# Mutating a nanobody against a bacterial acylphosphatase

The target was a bacterial acylphosphatase: MCGRPGDDGDMRSAVDVTVTGRVQGVSFRYYADREADRLGVAGWVRNEPDGTVAAHVEGDPGAVAAFVRWCHDGPRLAHVEQVDVRDGTDQGLRSFGVR

The starting nanobody was: QVQLVESGGGLVQPGGSLRLSCAASGFAFFLYAMNWVRQPPGKGLEWVSGINGDGSRTTYADSVEGRFTIIRDNDKKMVYLQMTSLKTEDTAVYYCAKDKTPVARASGSLSGLDSEGQGTQVTVSS

Predicted starting complex, target first:
Amino acid sequence: MCGRPGDDGDMRSAVDVTVTGRVQGVSFRYYADREADRLGVAGWVRNEPDGTVAAHVEGDPGAVAAFVRWCHDGPRLAHVEQVDVRDGTDQGLRSFGVR
Amino acid sequence: QVQLVESGGGLVQPGGSLRLSCAASGFAFFLYAMNWVRQPPGKGLEWVSGINGDGSRTTYADSVEGRFTIIRDNDKKMVYLQMTSLKTEDTAVYYCAKDKTPVARASGSLSGLDSEGQGTQVTVSS
Repeated sequence: MCGRPGDDGDMRSAVDVTVTGRVQGVSFRYYADREADRLGVAGWVRNEPDGTVAAHVEGDPGAVAAFVRWCHDGPRLAHVEQVDVRDGTDQGLRSFGVR
Repeated sequence: QVQLVESGGGLVQPGGSLRLSCAASGFAFFLYAMNWVRQPPGKGLEWVSGINGDGSRTTYADSVEGRFTIIRDNDKKMVYLQMTSLKTEDTAVYYCAKDKTPVARASGSLSGLDSEGQGTQVTVSS
């Protein structure tokens, strides 16, 4: 009952992020992928039909927080108005992908 | 959906102590700064204290610094306000409030805060 992976302080966080603003068509996904690689987080990023960018991010809690911090600025051509973050489910992903 | 539930208020004498609790759900708690605000009888809201997402920075209004301590427990998604040396001026309804922006420092003001709870009454009286 006890002793699942992650219970002994080998902690991962997972979050689902929605980025609102002028965030599509500005290479957001490309730079998010580079930032994820730099930080060592797994997950994915995609454009949504409503004009937002969605991401799932999992890994070390500090690295996840740093990725979210980057999302407030985004790439140079983006205009980020809002970043919303919900708890996500750790999917055991090993890499970050653009979708 | 964001939920913030305050508890732990009550009636105490001047010089007494109380510990308020706030249970949070519906958002990625560890990424958001959390705050306590209060509303004294017949007055507007007043910011009291704040703590950033990882708990590494705390801030306090001048009127409570040295007497109140804000604490968070990210595993339990709880925020606490340990109040000591209570004064009659501390009588108010206390609310916890989430910062609107993730990964922000605690704001030190009412601007940019979300509060959805019913609050918990603290009454300091002889």

Every structure and every effect on binding described here was computed by a prediction model, and none was measured.

1. Against the starting design, the first reference, methionine in place of the nanobody's Val103 (numbered sequentially along the chain) likely tied on binding. Valine had rested against Val68 and Arg69 on a target helix, whereas the longer methionine lay against Ala65 of that helix. The binder's Leu31 also lost its packing on target Val85, and its Tyr32 and Pro102 lost hydrogen bonds to the target. The contacts did not explain why these losses were tolerated. Valine stayed.

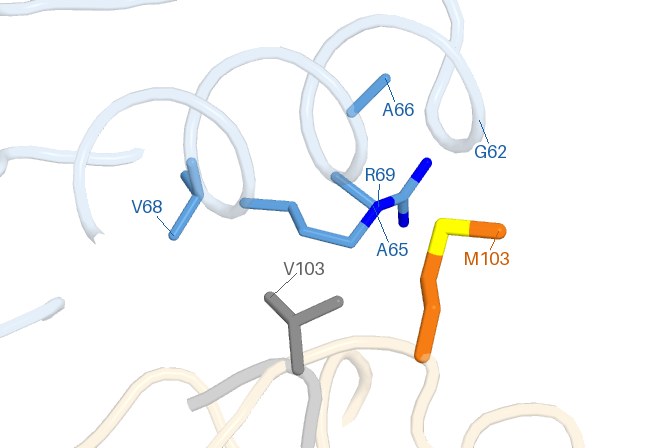
Methionine (orange) in place of Val103 (gray), with target residues including Ala65, Val68 and Arg69 in blue. Dashes in these pictures mark polar contacts in a single prediction; the text goes by what most predictions agree on, which may be fewer bonds.

2. Benchmarked against the reference, the design with proline in place of Ala28 ranked higher for predicted binding. Alanine had touched Val85 and Arg86 on a target strand and made a backbone hydrogen bond with Val85. Proline, which has no backbone NH, lost that bond but extended the packing to target Val15 and Asp87. Elsewhere, binder Phe30 gained target Pro61 and binder Val103 gained target Ala65, while the binder lost Tyr32's hydrogen bond, Lys77's salt bridge to target Asp87 and Pro102's contact with target Val83. A snug, rigid ring probably outweighed the polar bonds given up. This design became the reference.

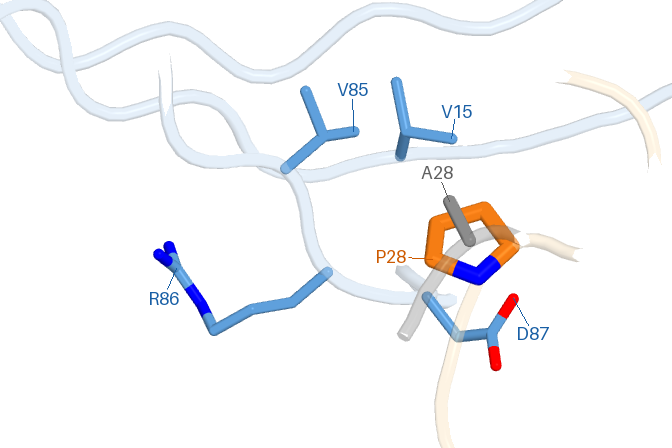
Proline in place of Ala28, with target Val15, Val85, Arg86 and Asp87.

3. Tryptophan in place of Pro102 made for a worse predicted binder. Proline had sat between the target's helix and strand, touching Val68, His72 and Val85, with its backbone hydrogen-bonded to His72. The mutant could not be placed reliably on the target, perhaps because the indole was too large for that space.

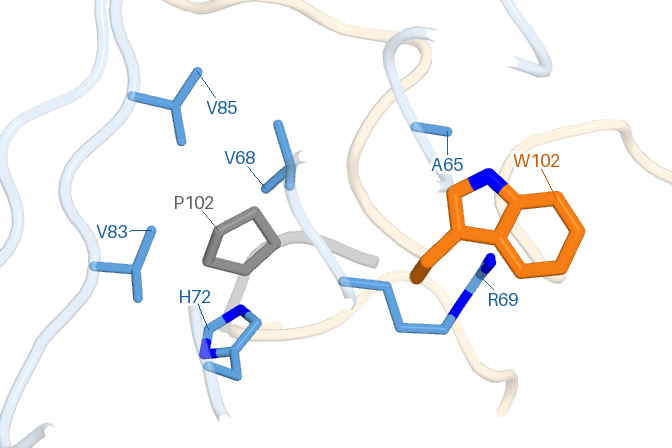
Tryptophan in place of Pro102, laid onto the reference pose, with target Val68, His72, Val83 and Val85.

4. With arginine in place of Pro28, computed affinity came out far behind the reference. No dependable binding pose emerged. A long, charged chain was presumably a poor substitute for a compact ring lying against the target's Val15 and Val85, even with its acidic Asp87 nearby.

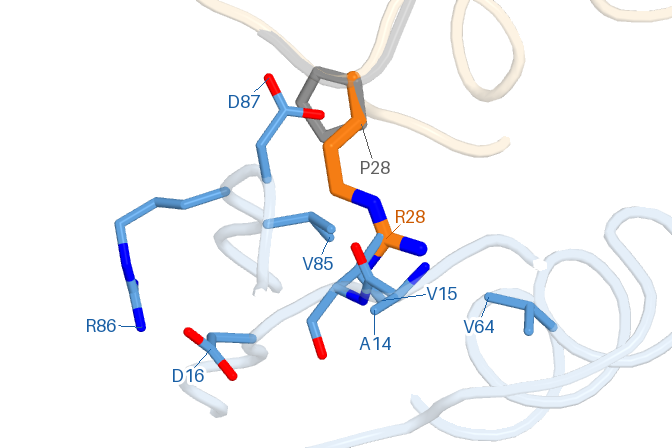
Arginine in place of Pro28, laid onto the reference pose, with target Val15, Val85, Arg86 and Asp87.

5. For leucine in place of Pro28 together with glutamine in place of Pro102, the model expected binding to fall sharply. Both prolines had leaned on target Val85, and without them the nanobody's position was uncertain. Each replacement was larger and more flexible, but the pairing hid how much either mattered.

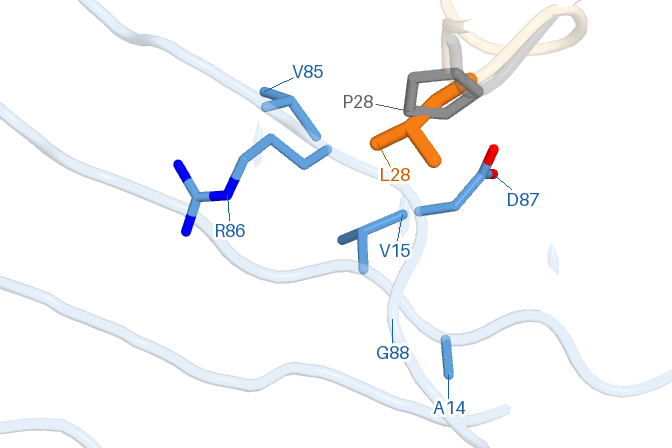
Leucine in place of Pro28, laid onto the reference pose, with target Val15, Val85, Arg86 and Asp87.

6. This design carried glutamate in place of Phe30 and methionine in place of Val103; predicted affinity decreased greatly relative to the reference. Phenylalanine had covered target Ser13, Val15 and Pro61, and the mutant gave no trustworthy pose. Since methionine alone had tied earlier, a charge on this largely nonpolar patch was the likelier cause, although that tie came in a different background.

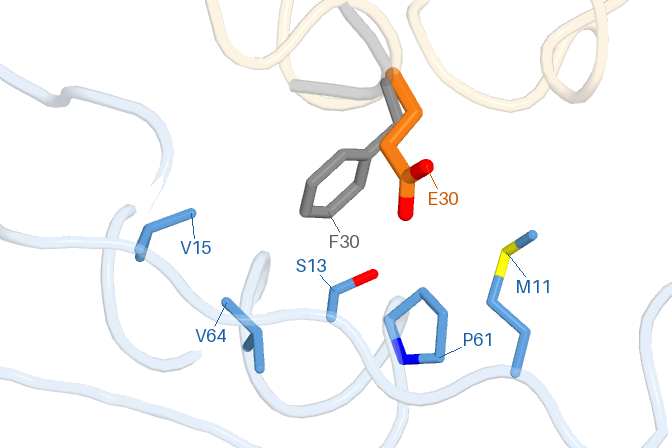
Glutamate in place of Phe30, laid onto the reference pose, with target Ser13, Val15, Pro61 and Val64.

7. Against the reference, valine in place of Leu31 plus leucine in place of Pro102 likely lost heavily on binding. Leu31 had bridged the target's helix and strand at Ala65 and Val85. The shorter valine may have fallen short of them, or leucine may have crowded the proline's site, but with no reliable pose neither explanation could be favored.

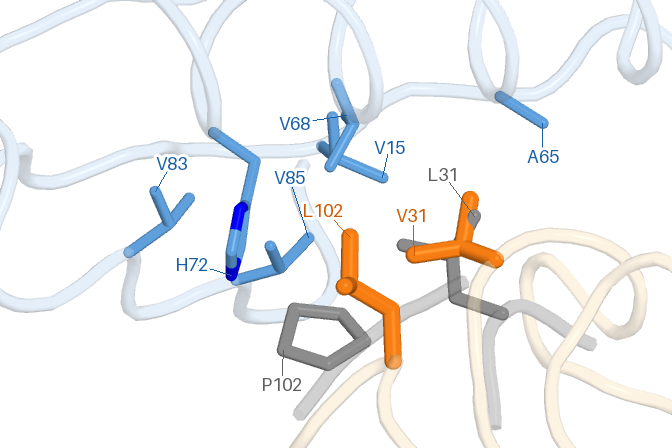
Valine in place of Leu31 and leucine in place of Pro102, with target Ala65, Val68, His72 and Val85.

8. Compared with the reference, the design with glycine in place of Ala104 ranked higher for modelled binding. Neither residue made a consistent contact with the target, so the contacts offered no explanation. Glycine allows backbone angles that alanine disfavors, which might have eased the loop carrying the binder's Pro102 and Val103. The mutation was carried forward.

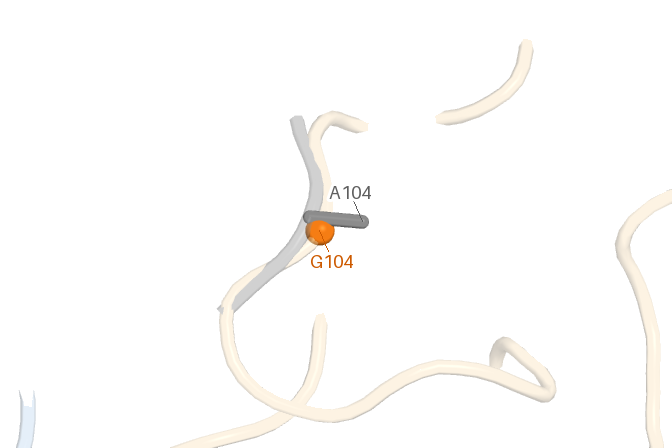
Glycine in place of Ala104, with no target residue close enough to draw.

9. Histidine in place of Gly53 made for a better binder in the prediction. Glycine had made no lasting contact, and histidine only grazed Ala65 on the target helix. It may have filled a little space at the rim of the interface, though so light a touch was a thin explanation. His53 joined the reference.

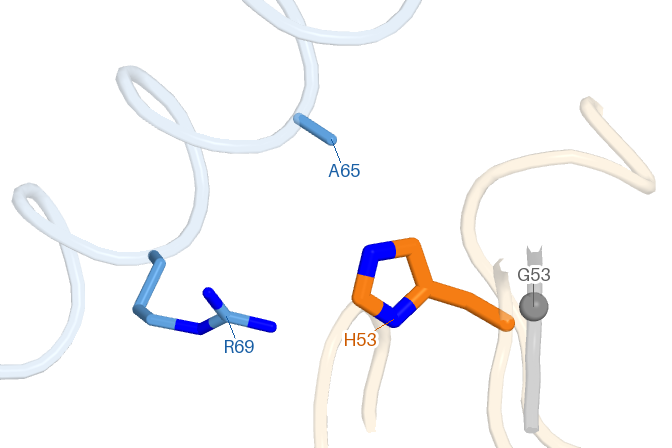
Histidine in place of Gly53, with target Ala65 and Arg69.

10. With glutamine in place of Phe30 and tyrosine in place of Pro102, predicted affinity trailed the reference by a wide margin. In that reference, Phe30 lay across target Ser13, Val15, Pro61 and Val64, while Pro102 nestled among target Val68, His72, Val83 and Val85. The mutant found no convincing position. Added polarity at the first site, added bulk at the second, or both could have been responsible.

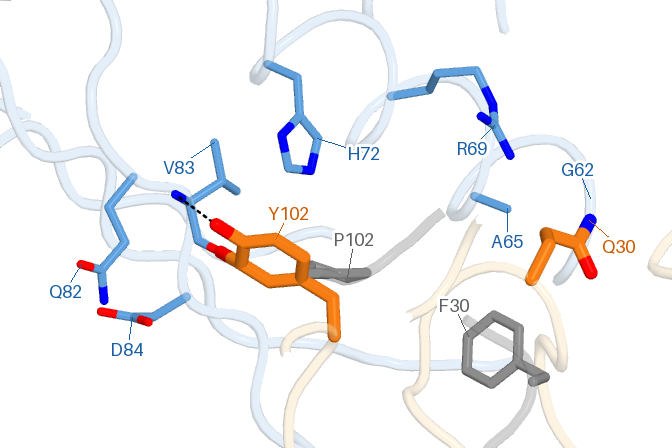
Glutamine in place of Phe30 and tyrosine in place of Pro102, with target Ala65, Arg69, His72 and Val83.

11. For leucines in place of both Pro102 and Val103, binding was expected to fall. Leu102 still touched target His72 and Val85, but lost Val68, Val83 and the hydrogen bond to His72. Leu103 kept target Val68 and Arg69 and added a backbone hydrogen bond to Arg69, but left Ala65. Binder Phe27 gained a backbone hydrogen bond to target Asp87, while binder Pro28 and Tyr32 slipped off target Val15 and Val85, respectively. New hydrogen bonds apparently did not repay the lost nonpolar packing.

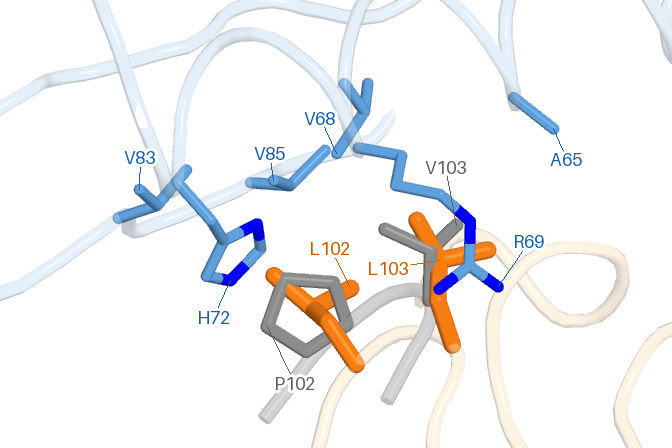
Leucines in place of Pro102 and Val103, with target Val68, Arg69, His72 and Val85.

12. This design restored alanine in place of Pro28; computed affinity decreased relative to the reference. Where proline had pressed against target Val15, Val85, Arg86 and Asp87, alanine merely brushed Val15, Val85 and Asp87. The reversal agreed with design 2 and suggested that the ring remained useful after the intervening mutations.

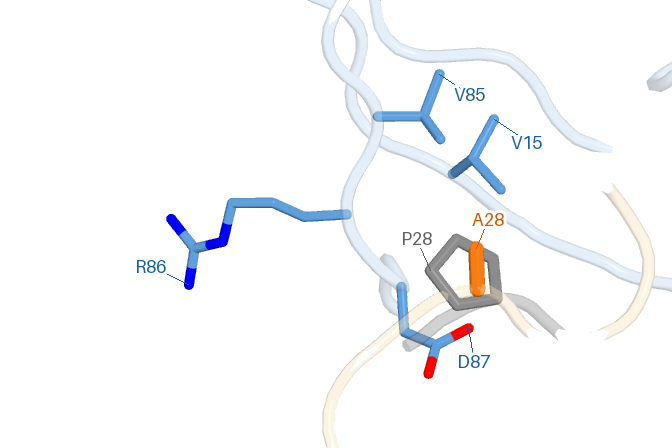
Alanine in place of Pro28, with target Val15, Val85, Arg86 and Asp87.

13. Against the reference, isoleucine in place of Pro28 with methionine in place of Tyr32 likely lost badly on binding. Isoleucine held the target strand from Val85 to Asp87 but missed Val15, and methionine gave up tyrosine's contact with target Val85. Binder Phe30 also came away from target Val15 and Val64, and binder Pro102 from target Val68. Both replacements were hydrophobic, so shape seemed to matter as well as greasiness.

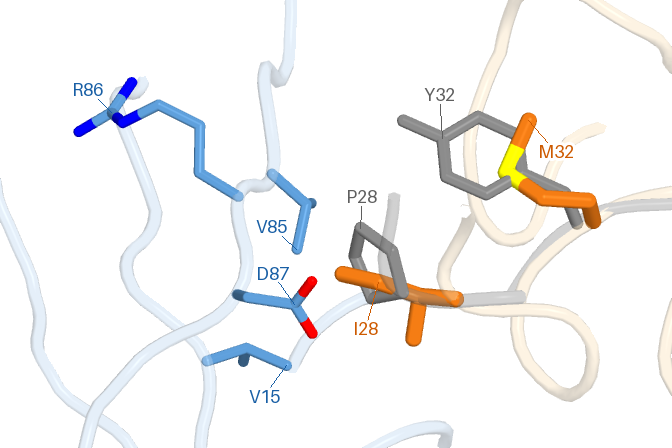
Isoleucine in place of Pro28 and methionine in place of Tyr32, with target Val15, Val85, Arg86 and Asp87.

14. Set beside the reference, the design with lysine in place of Pro102 ranked far lower for predicted binding. The model could not settle on a complex. Keeping the old arrangement would probably have pushed a long, charged side chain among the target's Val68, Val83 and Val85, which offer nothing to balance a charge.

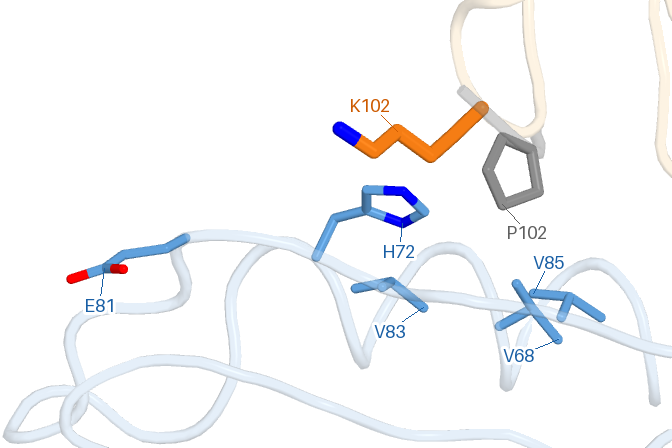
Lysine in place of Pro102, with target Val68, His72, Glu81, Val83 and Val85.

15. Tyrosine in place of Val103 made for a much worse predicted binder. Valine had fitted against Ala65, Val68 and Arg69 on the target helix, and the mutant's placement was unreliable. Flexible methionine had been tolerated here earlier, so the trouble may have been tyrosine's broad, rigid ring.

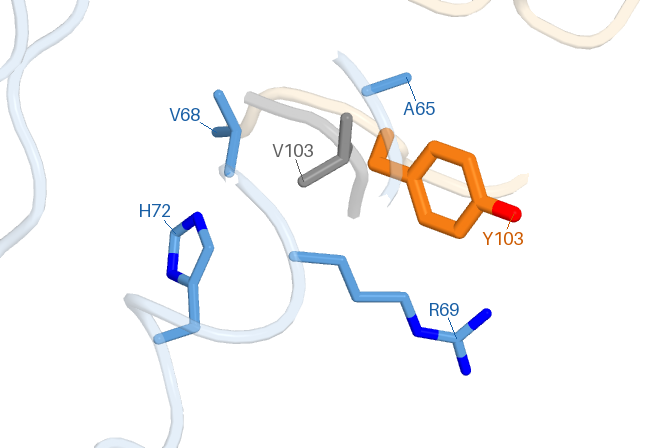
Tyrosine in place of Val103, with target Ala65, Val68, Arg69 and His72.

16. With serine in place of Arg57 and arginine in place of Gly108, modelled affinity came out ahead of the reference. Neither position touched the target consistently before or after, leaving the gain unexplained by contacts. The pair moved a positive charge from one part of the nanobody to another, and neither mutation could be credited alone. Both were carried forward.

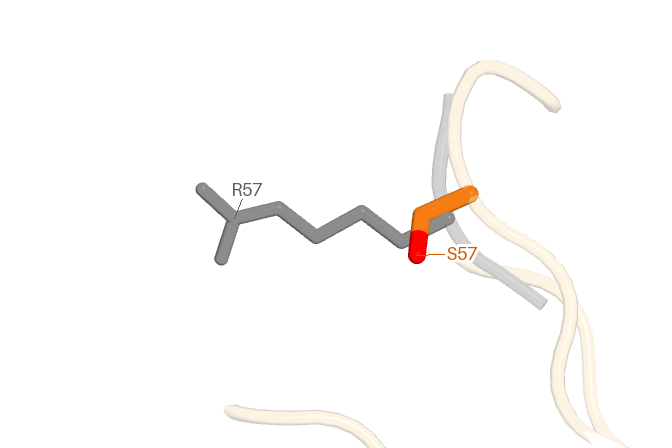
Serine in place of Arg57, with no target residue close enough to draw.

17. For histidine in place of Pro28, the model expected binding to drop steeply. Proline's packing against target Val15 and Val85 through Asp87 gave way to an uncertain pose. Like arginine, histidine was probably too large and polar for the spot, and it lacked proline's restraint on the backbone.

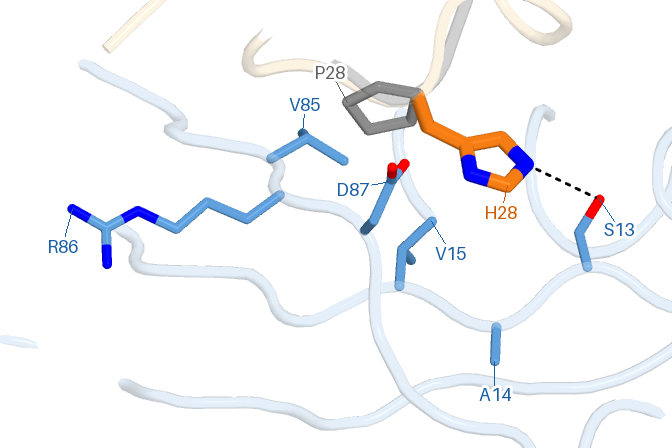
Histidine in place of Pro28, with target Val15, Val85, Arg86 and Asp87.

18. This design again put tryptophan in place of Pro102; predicted affinity decreased greatly relative to the updated reference. Proline had been touching target Val68, Val83 and Val85 and hydrogen-bonding through its backbone to target His72. As in design 3, no credible pose emerged, suggesting that the mutations kept since then had made no room for an indole.

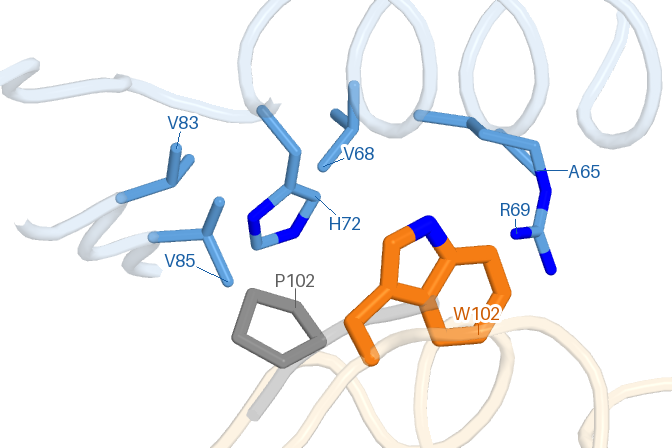
Tryptophan in place of Pro102, laid onto the reference pose, with target Val68, His72, Val83 and Val85.

The best overall was design 16, which carried Pro28, His53, Ser57, Gly104 and Arg108. It ranked far above the start for predicted binding, with moderate confidence in its modelled interface. Its sequence was: QVQLVESGGGLVQPGGSLRLSCAASGFPFFLYAMNWVRQPPGKGLEWVSGINHDGSSTTYADSVEGRFTIIRDNDKKMVYLQMTSLKTEDTAVYYCAKDKTPVGRASRSLSGLDSEGQGTQVTVSS

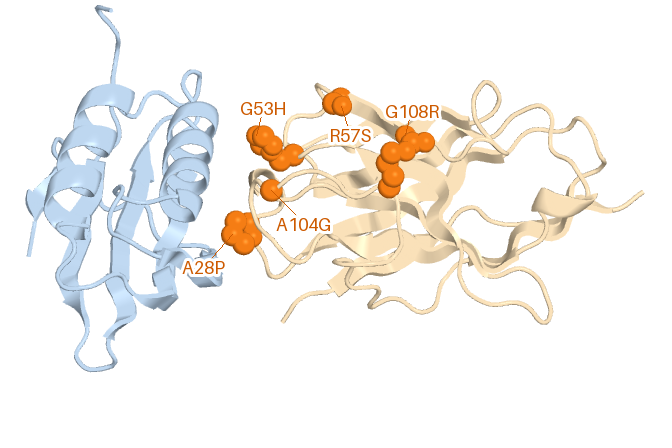
The final complex, with the target in pale blue, the nanobody in pale orange and the side chains that differ from the start as orange spheres.

Against this target, the predictions favored close nonpolar packing on the valine-rich surface where helix meets strands. Proline was the preferred residue at binder position 28, against target Val15 and Val85 through Asp87. It was also preferred at position 102, among target Val68, Val83 and Val85, with a backbone hydrogen bond to target His72. A modest hydrophobic side chain such as valine suited position 103, against the helix. The binder's Phe30, Leu31 and Tyr32 completed the interface with aromatic and aliphatic packing, though they were only mutated alongside other positions. Away from this core, the predictions favored His53, Gly104 and the Ser57 and Arg108 pair, for reasons the contacts left unclear. They disfavored bulky or charged residues at 28 and 102, shrinking 28 to alanine, tyrosine at 103 and, apparently, trading snug packing for extra hydrogen bonds.